A lone lysine sits among the acidic and hydrophobic residues of the binding site on this target, an HMA domain-containing protein from Clostridium. The binder is a nanobody, numbered sequentially along its chain rather than by an antibody scheme. Every complex here is a computed model, and every binding outcome is a prediction drawn from those models.

Target: MKAVLKVCDMVTYKDVSNIRNAISNNEGVLACQIRPENKEVEIVYDTYFIDIDDIVASIEDKGYTVI

Starting nanobody: EVQLLESGGGEVQPGGSLRLSCAASGFTLSDHSMSWYRQAPGKQREWVSTIKADGITRYAESVKGRFTISRDNAKNTLYLQMSSLRAEDTAVYYCAALFLIPTPGVPNYIEVTAYWGQGTLVTVKP

Computed backbone of the complex, before any changes:
Amino acid sequence: MKAVLKVCDMVTYKDVSNIRNAISNNEGVLACQIRPENKEVEIVYDTYFIDIDDIVASIEDKGYTVI
Amino acid sequence: EVQLLESGGGEVQPGGSLRLSCAASGFTLSDHSMSWYRQAPGKQREWVSTIKADGITRYAESVKGRFTISRDNAKNTLYLQMSSLRAEDTAVYYCAALFLIPTPGVPNYIEVTAYWGQGTLVTVKP
């Protein structure tokens, strides 16, 4: 499964690193590409291990808002 | 048209309780992951709690044990029961609905978007 989401409060390179780490710490995430210029995060994940809500929750736990 | 309308905010003493409501229209609330966020003056918006479509609930560590998220599917309404309130809980509270939008003709591809309410103010007096 591939999902695209936006994190509009991702502003600095530290924000990008925090979000990538939060996403990558989930079992079942296969790839994560972040496009900071568009505030976009693209995630390839295995629905057997994780759903998109859990990935969104990991981003939220770091203090970021998915819109 | 998707709309979310929060209510139930007000002033309360430390240790007090409030129940927030979020009335949803234009969609079936129980088909979506529903969340509460809050924003204190001068701070970034922070996640508070989520109830998933299947009914599983999650809470931020700062509110765990004090806040309870729930929903009434007949009223299409999301709730946040807040108890043991503290000064640091003072914020505008927002309801949000997560929408998963498939792309026609692109299998296994979704766009994630959110709809937001306008917020309701909770003030915990010192």
């Amino acid at each position: 499964m591939k999902a695209v989401l936006k994190v509009c409060d991702m502003v600095t390179y530290k924000d990008v690193s925090n979000i990538r780490n939060a996403i990558s710490n989930n079992e079942g995430v296969l790839a994560c590409q972040i496009r900071p210029e568009n505030k976009e995060v693209e995630i390839v994940y295995d629905t057997y291990f994780i759903d998109i809500d859990d990935i969104v929750a990991s981003i939220e736990d770091k203090g970021y808002t998915v819109i | 048209e998707v709309q979310l309308l929060e209510s139930g905010g007000g002033e309360v003493q430390p240790g007090g309780s409030l129940r927030l409501s979020c009335a949803a229209s234009g969609f079936t609330l129980s088909d979506h992951s529903m969340s509460w966020y809050r924003q204190a003056p001068g701070k970034q918006r922070e996640w508070v709690s989520t109830i998933k479509a299947d009914g599983i609930t999650r809470y931020a560590e700062s509110v765990k044990g004090r806040f309870t998220i729930s929903r009434d599917n007949a009223k299409n309404t999301l709730y946040l029961q807040m108890s043991s309130l503290r000064a640091e809980d003072t914020a505008v509270y927002y309801c949000a609905a997560l929408f998963l939008i498939p792309t026609p003709g692109v299998p296994n591809y979704i766009e994630v978007t959110a709809y937001w309410g306008q917020g309701t103010l909770v003030t915990v007096k010192p």

The nanobody's CDR3 pairs backbone to backbone with the target strand at K2 and V4, while CDR2 and the framework face an acidic helix. All changes are in the binder. Each mutant is built from, and compared with, the best design so far, called the reference.

Problem 1. Binder Y109, in CDR3, rests against target K2 and V4. What is the likely effect of Y109P?

Solution. A large loss in predicted binding, so the starting design remains the reference. The model finds no reliable placement for the mutant. Both neighbours of position 109 hydrogen-bond to the target backbone, and proline's ring probably distorts this paired stretch.

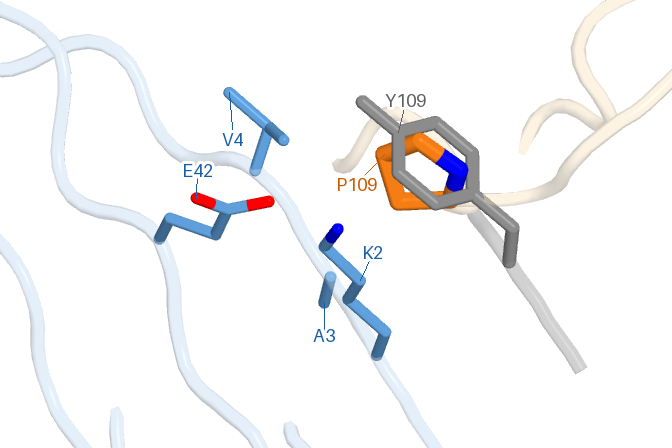
Y109P beside target K2, A3, V4 and E42, with the old side chain gray, the new one orange and target residues blue. These views use one predicted model apiece and draw its polar contacts as dashes; only those that persist from model to model count as bonds in the text.

Problem 2. In CDR2, R58 touches target A57 and forms a salt bridge with D61. In CDR3, N108 touches target M1 and pairs with the K2 backbone. Do R58N and N108W make a better or a worse predicted binder?

Solution. A far worse one, with no dependable docking in the model. Asparagine cannot replace the salt bridge, and tryptophan may crowd the end of the strand, but their effects cannot be separated.

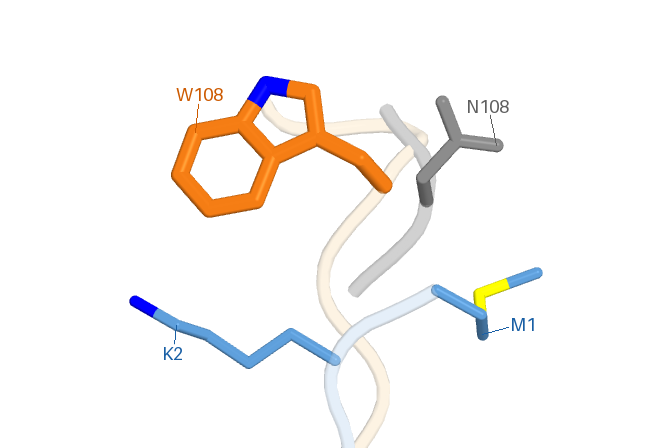
N108W with target M1 and K2.

Problem 3. Binder L100, in CDR3, lies against target I52, and binder N108 meets target M1 and K2. If we make L100F and N108E, do we lose predicted affinity?

Solution. Yes, it falls sharply, and the bound arrangement becomes uncertain. Phenylalanine may be too bulky beside target I52, or glutamate may be unwelcome on an acidic target.

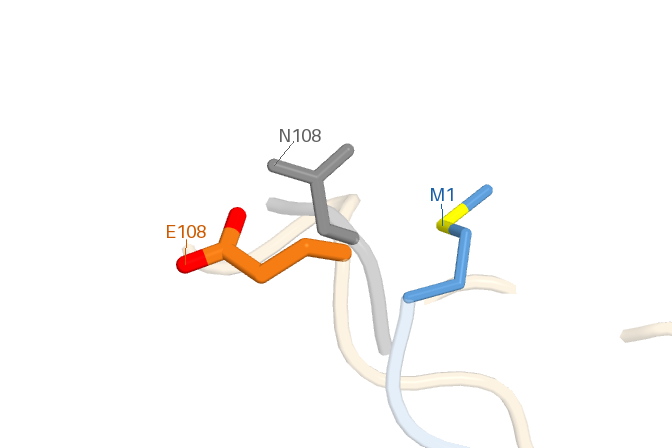
N108E next to target M1.

Problem 4. Binder Y109 covers target K2 and V4, while nearby binder E111 only grazes V4. Do Y109K and E111R reduce the computed affinity?

Solution. No, they raise it, and this mutant becomes the reference. K109 keeps contact with target K2 alone, whereas R111 lies across target V4 and forms a salt bridge with E40. Turning a like charge near E40 into an opposite one plausibly helps, although the two changes arrive together.

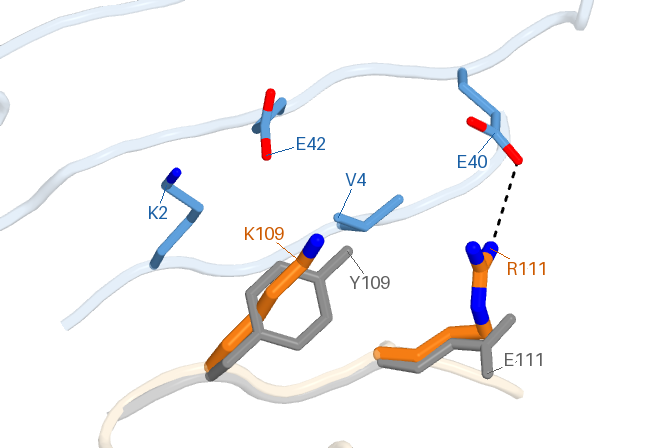
Y109K and E111R with target K2, V4, E40 and E42.

Problem 5. Binder K52, in CDR2, touches target D53 and pairs with the charge of D54. Binder I110 contacts target A3 and hydrogen-bonds to the K2 and V4 backbone. What is the likely effect of K52R with I110L?

Solution. A large predicted loss. R52 forms salt bridges with target D51 and D54, and L110 keeps the backbone bonds but leans on target M1 instead of A3. Binder L98 also leaves target V56, and binder N108 loses its packing against M1. Since the charge pairing survives, leucine's different branching is a reasonable suspect, though unproven.

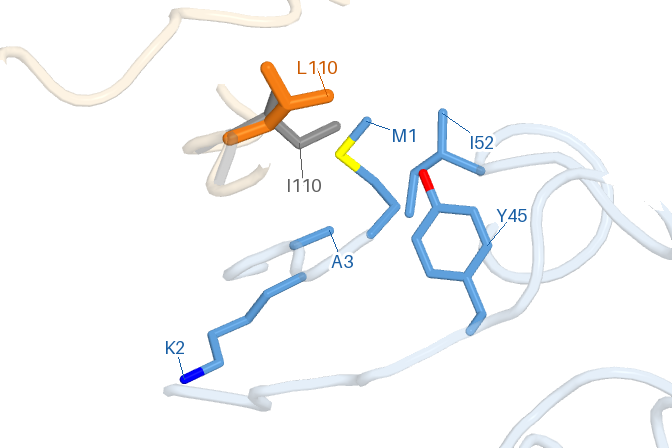
I110L among target M1, K2, A3, Y45 and I52.

Problem 6. Binder R58 now reaches target E60 as well as A57 and D61, and binder K109 touches target K2. Are R58V and K109D expected to give a better or a worse binder?

Solution. A worse binder, by prediction. D109 gains a salt bridge with target K2, but V58 makes no lasting contact, and the packing of binder Y37 and W116 shifts. Losing arginine's salt bridges to the helix probably outweighs the new one.

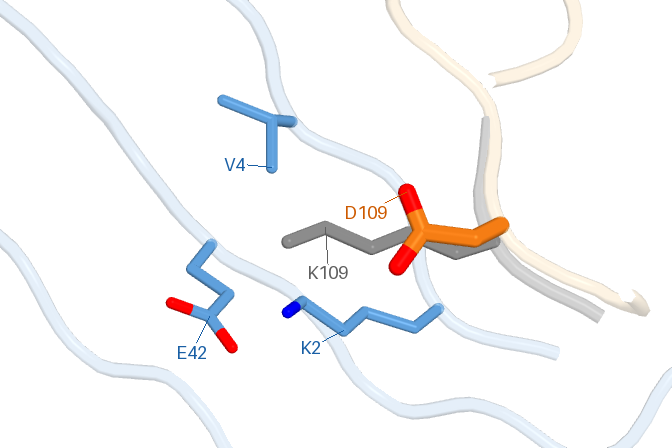
K109D with target K2, V4 and E42.

Problem 7. Binder R111 lies over target V4 and pairs with E40. If we make R111S, do we lose modelled affinity?

Solution. Yes, it falls. Serine hardly reaches target V4, the salt bridge disappears, and binder L98 slips off target V56. This single change supports the idea that arginine's length and charge both serve this position.

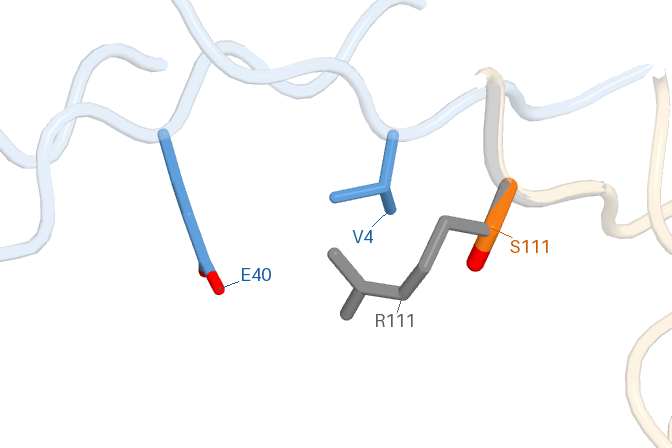
R111S with target V4 and E40.

Problem 8. Binder I56, in CDR2, has no consistent target partner, and binder K109 sits against target K2. Do I56T and K109E reduce the predicted affinity?

Solution. No, they raise it, and both enter the reference. T56 likewise has no partner, while E109 keeps the packing and adds a salt bridge with target K2. Exchanging repulsion for attraction is the likelier cause, though threonine may contribute indirectly.

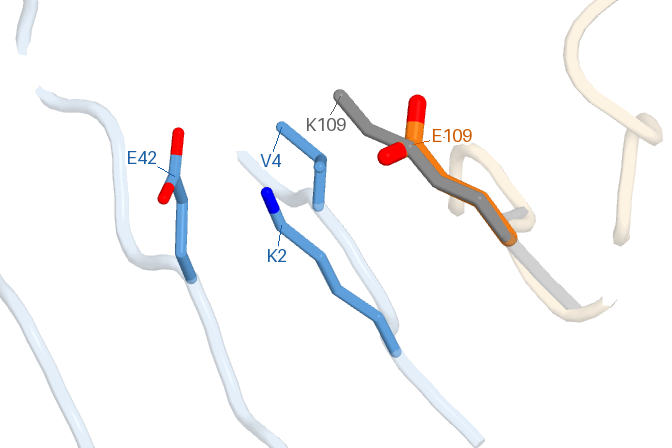
K109E with target K2, V4 and E42.

Problem 9. Binder V112 hydrogen-bonds to the target V4 backbone and nestles against L5 and I52. What is the likely effect of V112I?

Solution. A loss in predicted binding. Isoleucine keeps the same partners, and binder A114 even gains contact with target I67, so the contacts do not explain the result. The space may simply fit valine better.

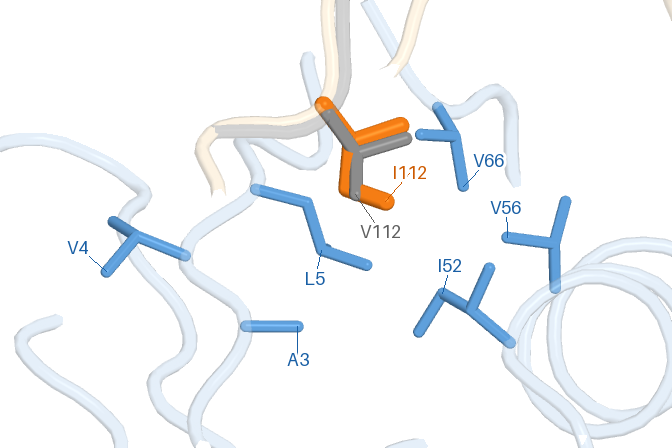
V112I among target A3, V4, L5, I52, V56 and V66.

Problem 10. Binder K52 touches target D53 and bridges to D51 and D54, while binder E109 pairs with target K2. Do K52N and E109A make a better or a worse predicted binder?

Solution. A much worse one, which the model cannot place with confidence. Neutral side chains remove salt bridges from two separate parts of the interface, probably weakening both, though each change's share is unknown.

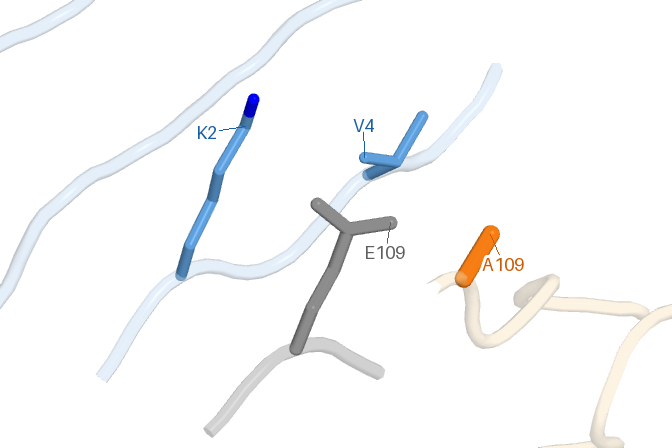
E109A, laid onto the earlier design's pose, with target K2 and V4.

Problem 11. Binder V106, in CDR3, makes no persistent contact with the target. If we make V106S, do we lose computed affinity?

Solution. No, it is about the same, and the reference keeps valine. Serine finds no partner either, which suggests that polarity matters little at this spot outside the interface.

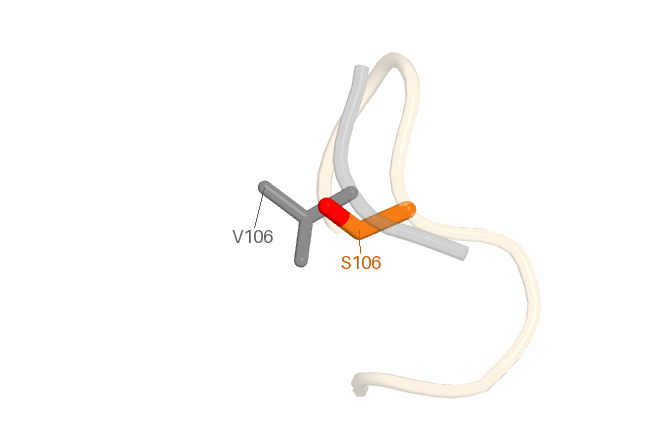
V106S, with no target residue near enough to draw.

Problem 12. Binder A114, late in CDR3, just brushes target V66 and I67. Does A114K reduce the predicted affinity?

Solution. No, it raises it, and K114 joins the reference. Lysine forms a salt bridge with target E60, lies along V66 and hydrogen-bonds to that residue's backbone. Binder R58 gives up its bridge to target E60 and its bond to the A57 backbone, but the new contacts apparently more than compensate.

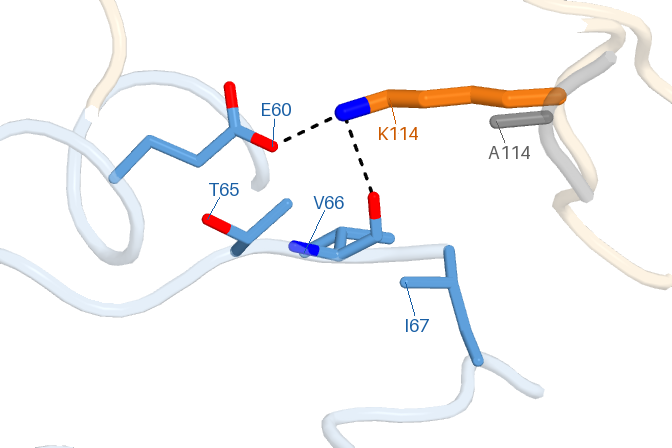
A114K with target E60, T65, V66 and I67.

Problem 13. Binder N108 touches target M1 and pairs with the K2 backbone. What is the likely effect of N108D?

Solution. No real change in predicted binding, so N108 stays. Aspartate is nearly the same shape and makes the same contacts. The backbone seems to matter more here than the charge.

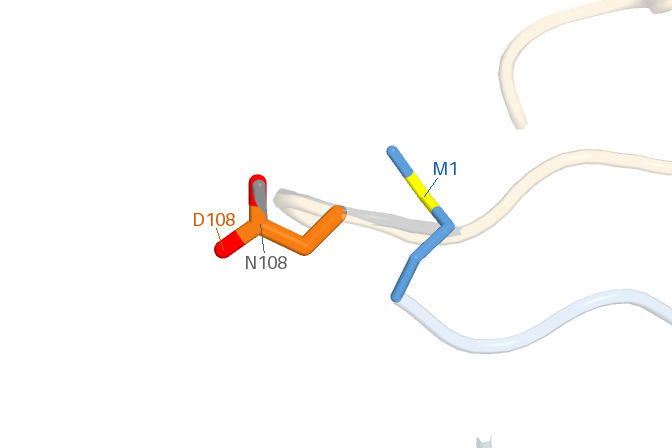
N108D next to target M1.

Problem 14. Binder I110 pairs with the target strand and contacts A3, while binder K114 engages target E60 and V66. Are I110L and K114P expected to give a better or a worse binder?

Solution. A far worse one in the model. L110 again trades target A3 for M1. P114 touches target V66 and I67 but lacks lysine's polar bonds, and binder Y37 loses its packing against target E60, although binder R58 regains that partner. Both changes may hurt, since leucine repeats its shift and proline has no charge to offer.

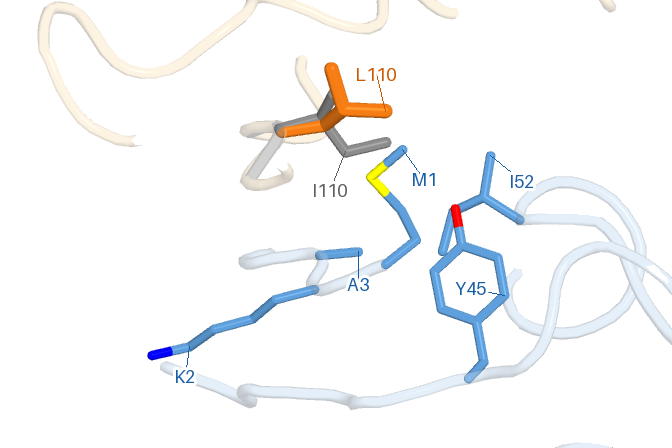
I110L with target M1, K2, A3, Y45 and I52.

Problem 15. Binder R58 forms a salt bridge with target D61, and binder E109 forms one with target K2. If we make R58Y and E109W, do we lose predicted affinity?

Solution. Yes, it falls. Y58 hydrogen-bonds to target D54 and touches A57, and W109 covers target K2 and V4. Other packing on the helix increases, but binder V112 leaves target I52 and binder Y37 leaves target T65. Aromatic contact seems an incomplete substitute for the charge pairs.

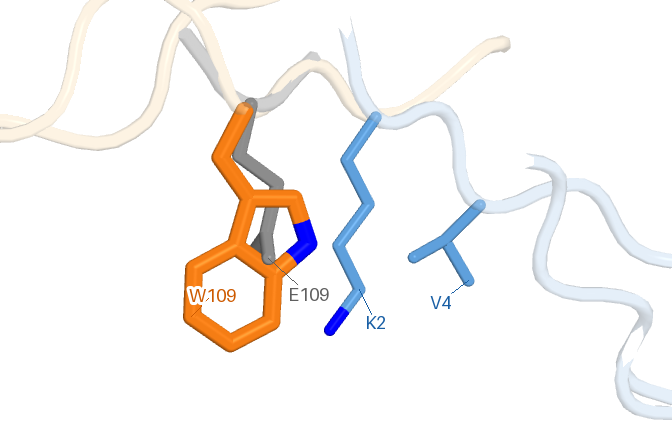
E109W with target K2 and V4.

Problem 16. Binder K52 sits among target D51, D53 and D54, and binder L98, in CDR3, only skims D53. Do K52Y and L98Y reduce the computed affinity?

Solution. Yes, greatly, and no trustworthy complex emerges. The aspartate cluster loses its positive partner, and the two rings may also crowd the helix. Either could account for the loss.

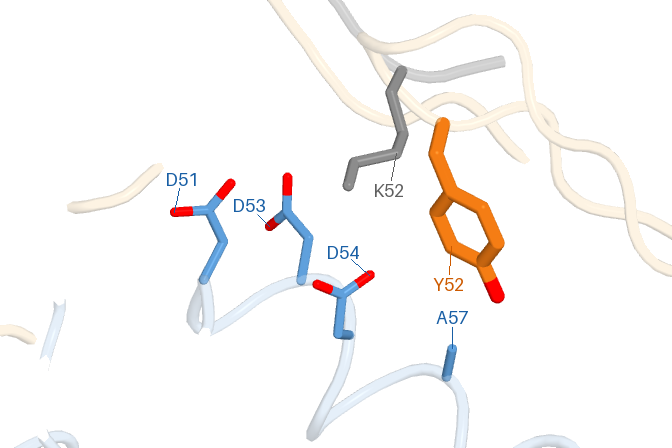
K52Y with target D51, D53, D54 and A57.

Problem 17. Binder T113 scarcely meets target I67, while binder K114 bonds to target E60 and V66. What is the likely effect of T113M with K114Y?

Solution. Predicted binding stays comparable, and the reference is unchanged. M113 remains marginal, while Y114 hydrogen-bonds to target E60 and rests on V66. Binder R58 regains its bridge to E60 as binder K52 loses target D51. Tyrosine appears to cover much of lysine's role by combining reach with a polar tip.

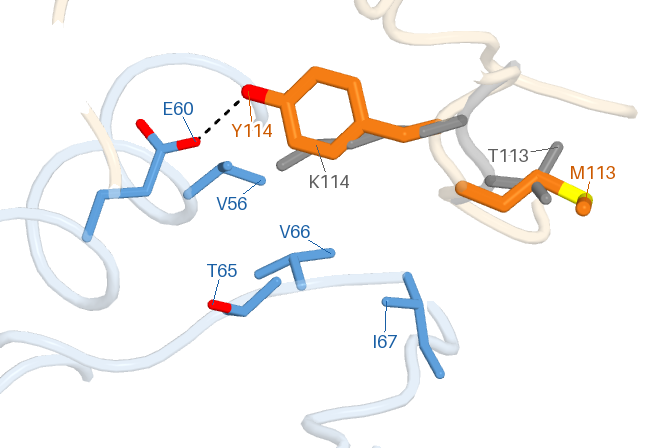
K114Y and T113M with target V56, E60, T65, V66 and I67.

Problem 18. At opposite ends of the paired stretch, binder N108 meets target M1 and K2, and binder V112 meets target V4, L5 and I52. Do N108Y and V112D make a better or a worse predicted binder?

Solution. A far worse one, with no settled position in the model. Burying aspartate's charge against target L5 and I52 is probably costly, though the tyrosine could add to the damage.

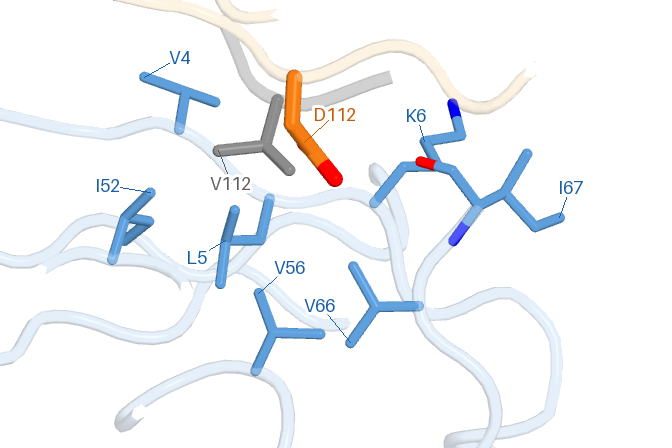
V112D among target V4, L5, K6, I52, V56, V66 and I67.

Problem 19. Binder N108 and I110 both pair with the target backbone, and they touch target M1 and A3 respectively. If we make N108I and I110R, do we lose modelled affinity?

Solution. Yes, it falls. The backbone bonds persist and binder L98 picks up target V56, but the packing against target M1 and A3 is gone. Strand pairing seems to work best with side chains that also fit. The contacts do not explain why this mutant suffers less than those carrying I110L.

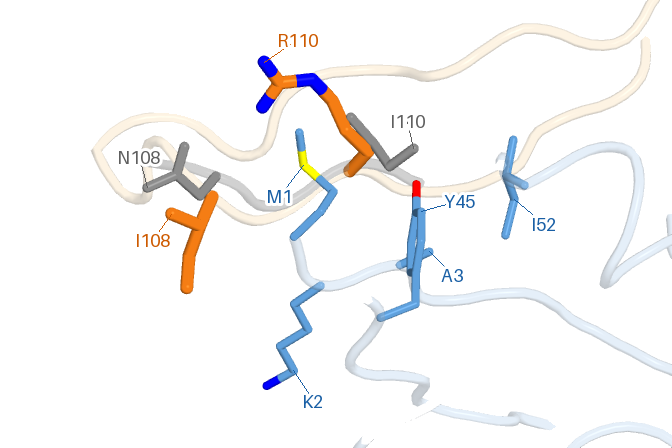
I110R and N108I with target M1, K2, A3, Y45 and I52.

The best design overall is the mutant from Problem 12. It carries I56T, Y109E, E111R and A114K, has a confidently modelled interface, and is predicted to bind far better than the starting nanobody.

Final nanobody: EVQLLESGGGEVQPGGSLRLSCAASGFTLSDHSMSWYRQAPGKQREWVSTIKADGTTRYAESVKGRFTISRDNAKNTLYLQMSSLRAEDTAVYYCAALFLIPTPGVPNEIRVTKYWGQGTLVTVKP

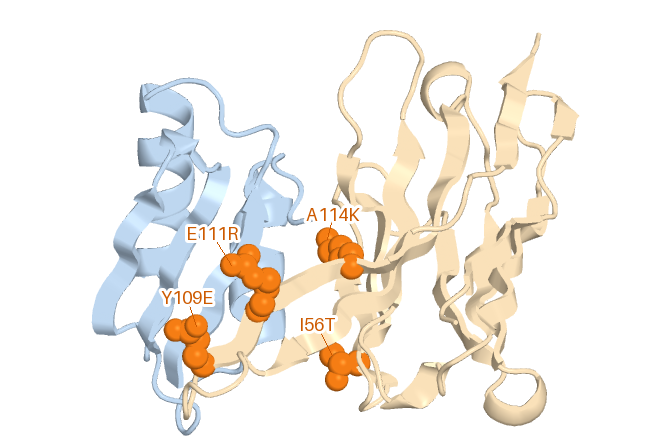
The final complex, with the target pale blue, the binder pale orange and the side chains that differ from the start as orange spheres.

The predictions favor a binder whose CDR3 residues 108 to 112 pair with the target's first strand. One face of this stretch needs closely fitting, beta-branched hydrophobic side chains: I110 against target A3, and V112 against target L5 and I52. The other face does best with complementary charges, E109 for target K2 and R111 for target E40.

Along the acidic helix, the models favor positive side chains, with binder K52 at target D51 and D54 and binder R58 at target D61, although these two positions are only ever changed alongside others. Binder position 114 suits a long side chain that can bond to target E60 while lying on V66, such as lysine or apparently tyrosine. Binder Y37, L100 and W116 supply surrounding packing, while serine at 106 and aspartate at 108 are tolerated.

The predictions argue against proline within the paired stretch, a short side chain at 111, and extra bulk or charge at 112. On the evidence of combined changes, they also discourage replacing I110 or trading the CDR2 salt bridges for neutral or aromatic contacts.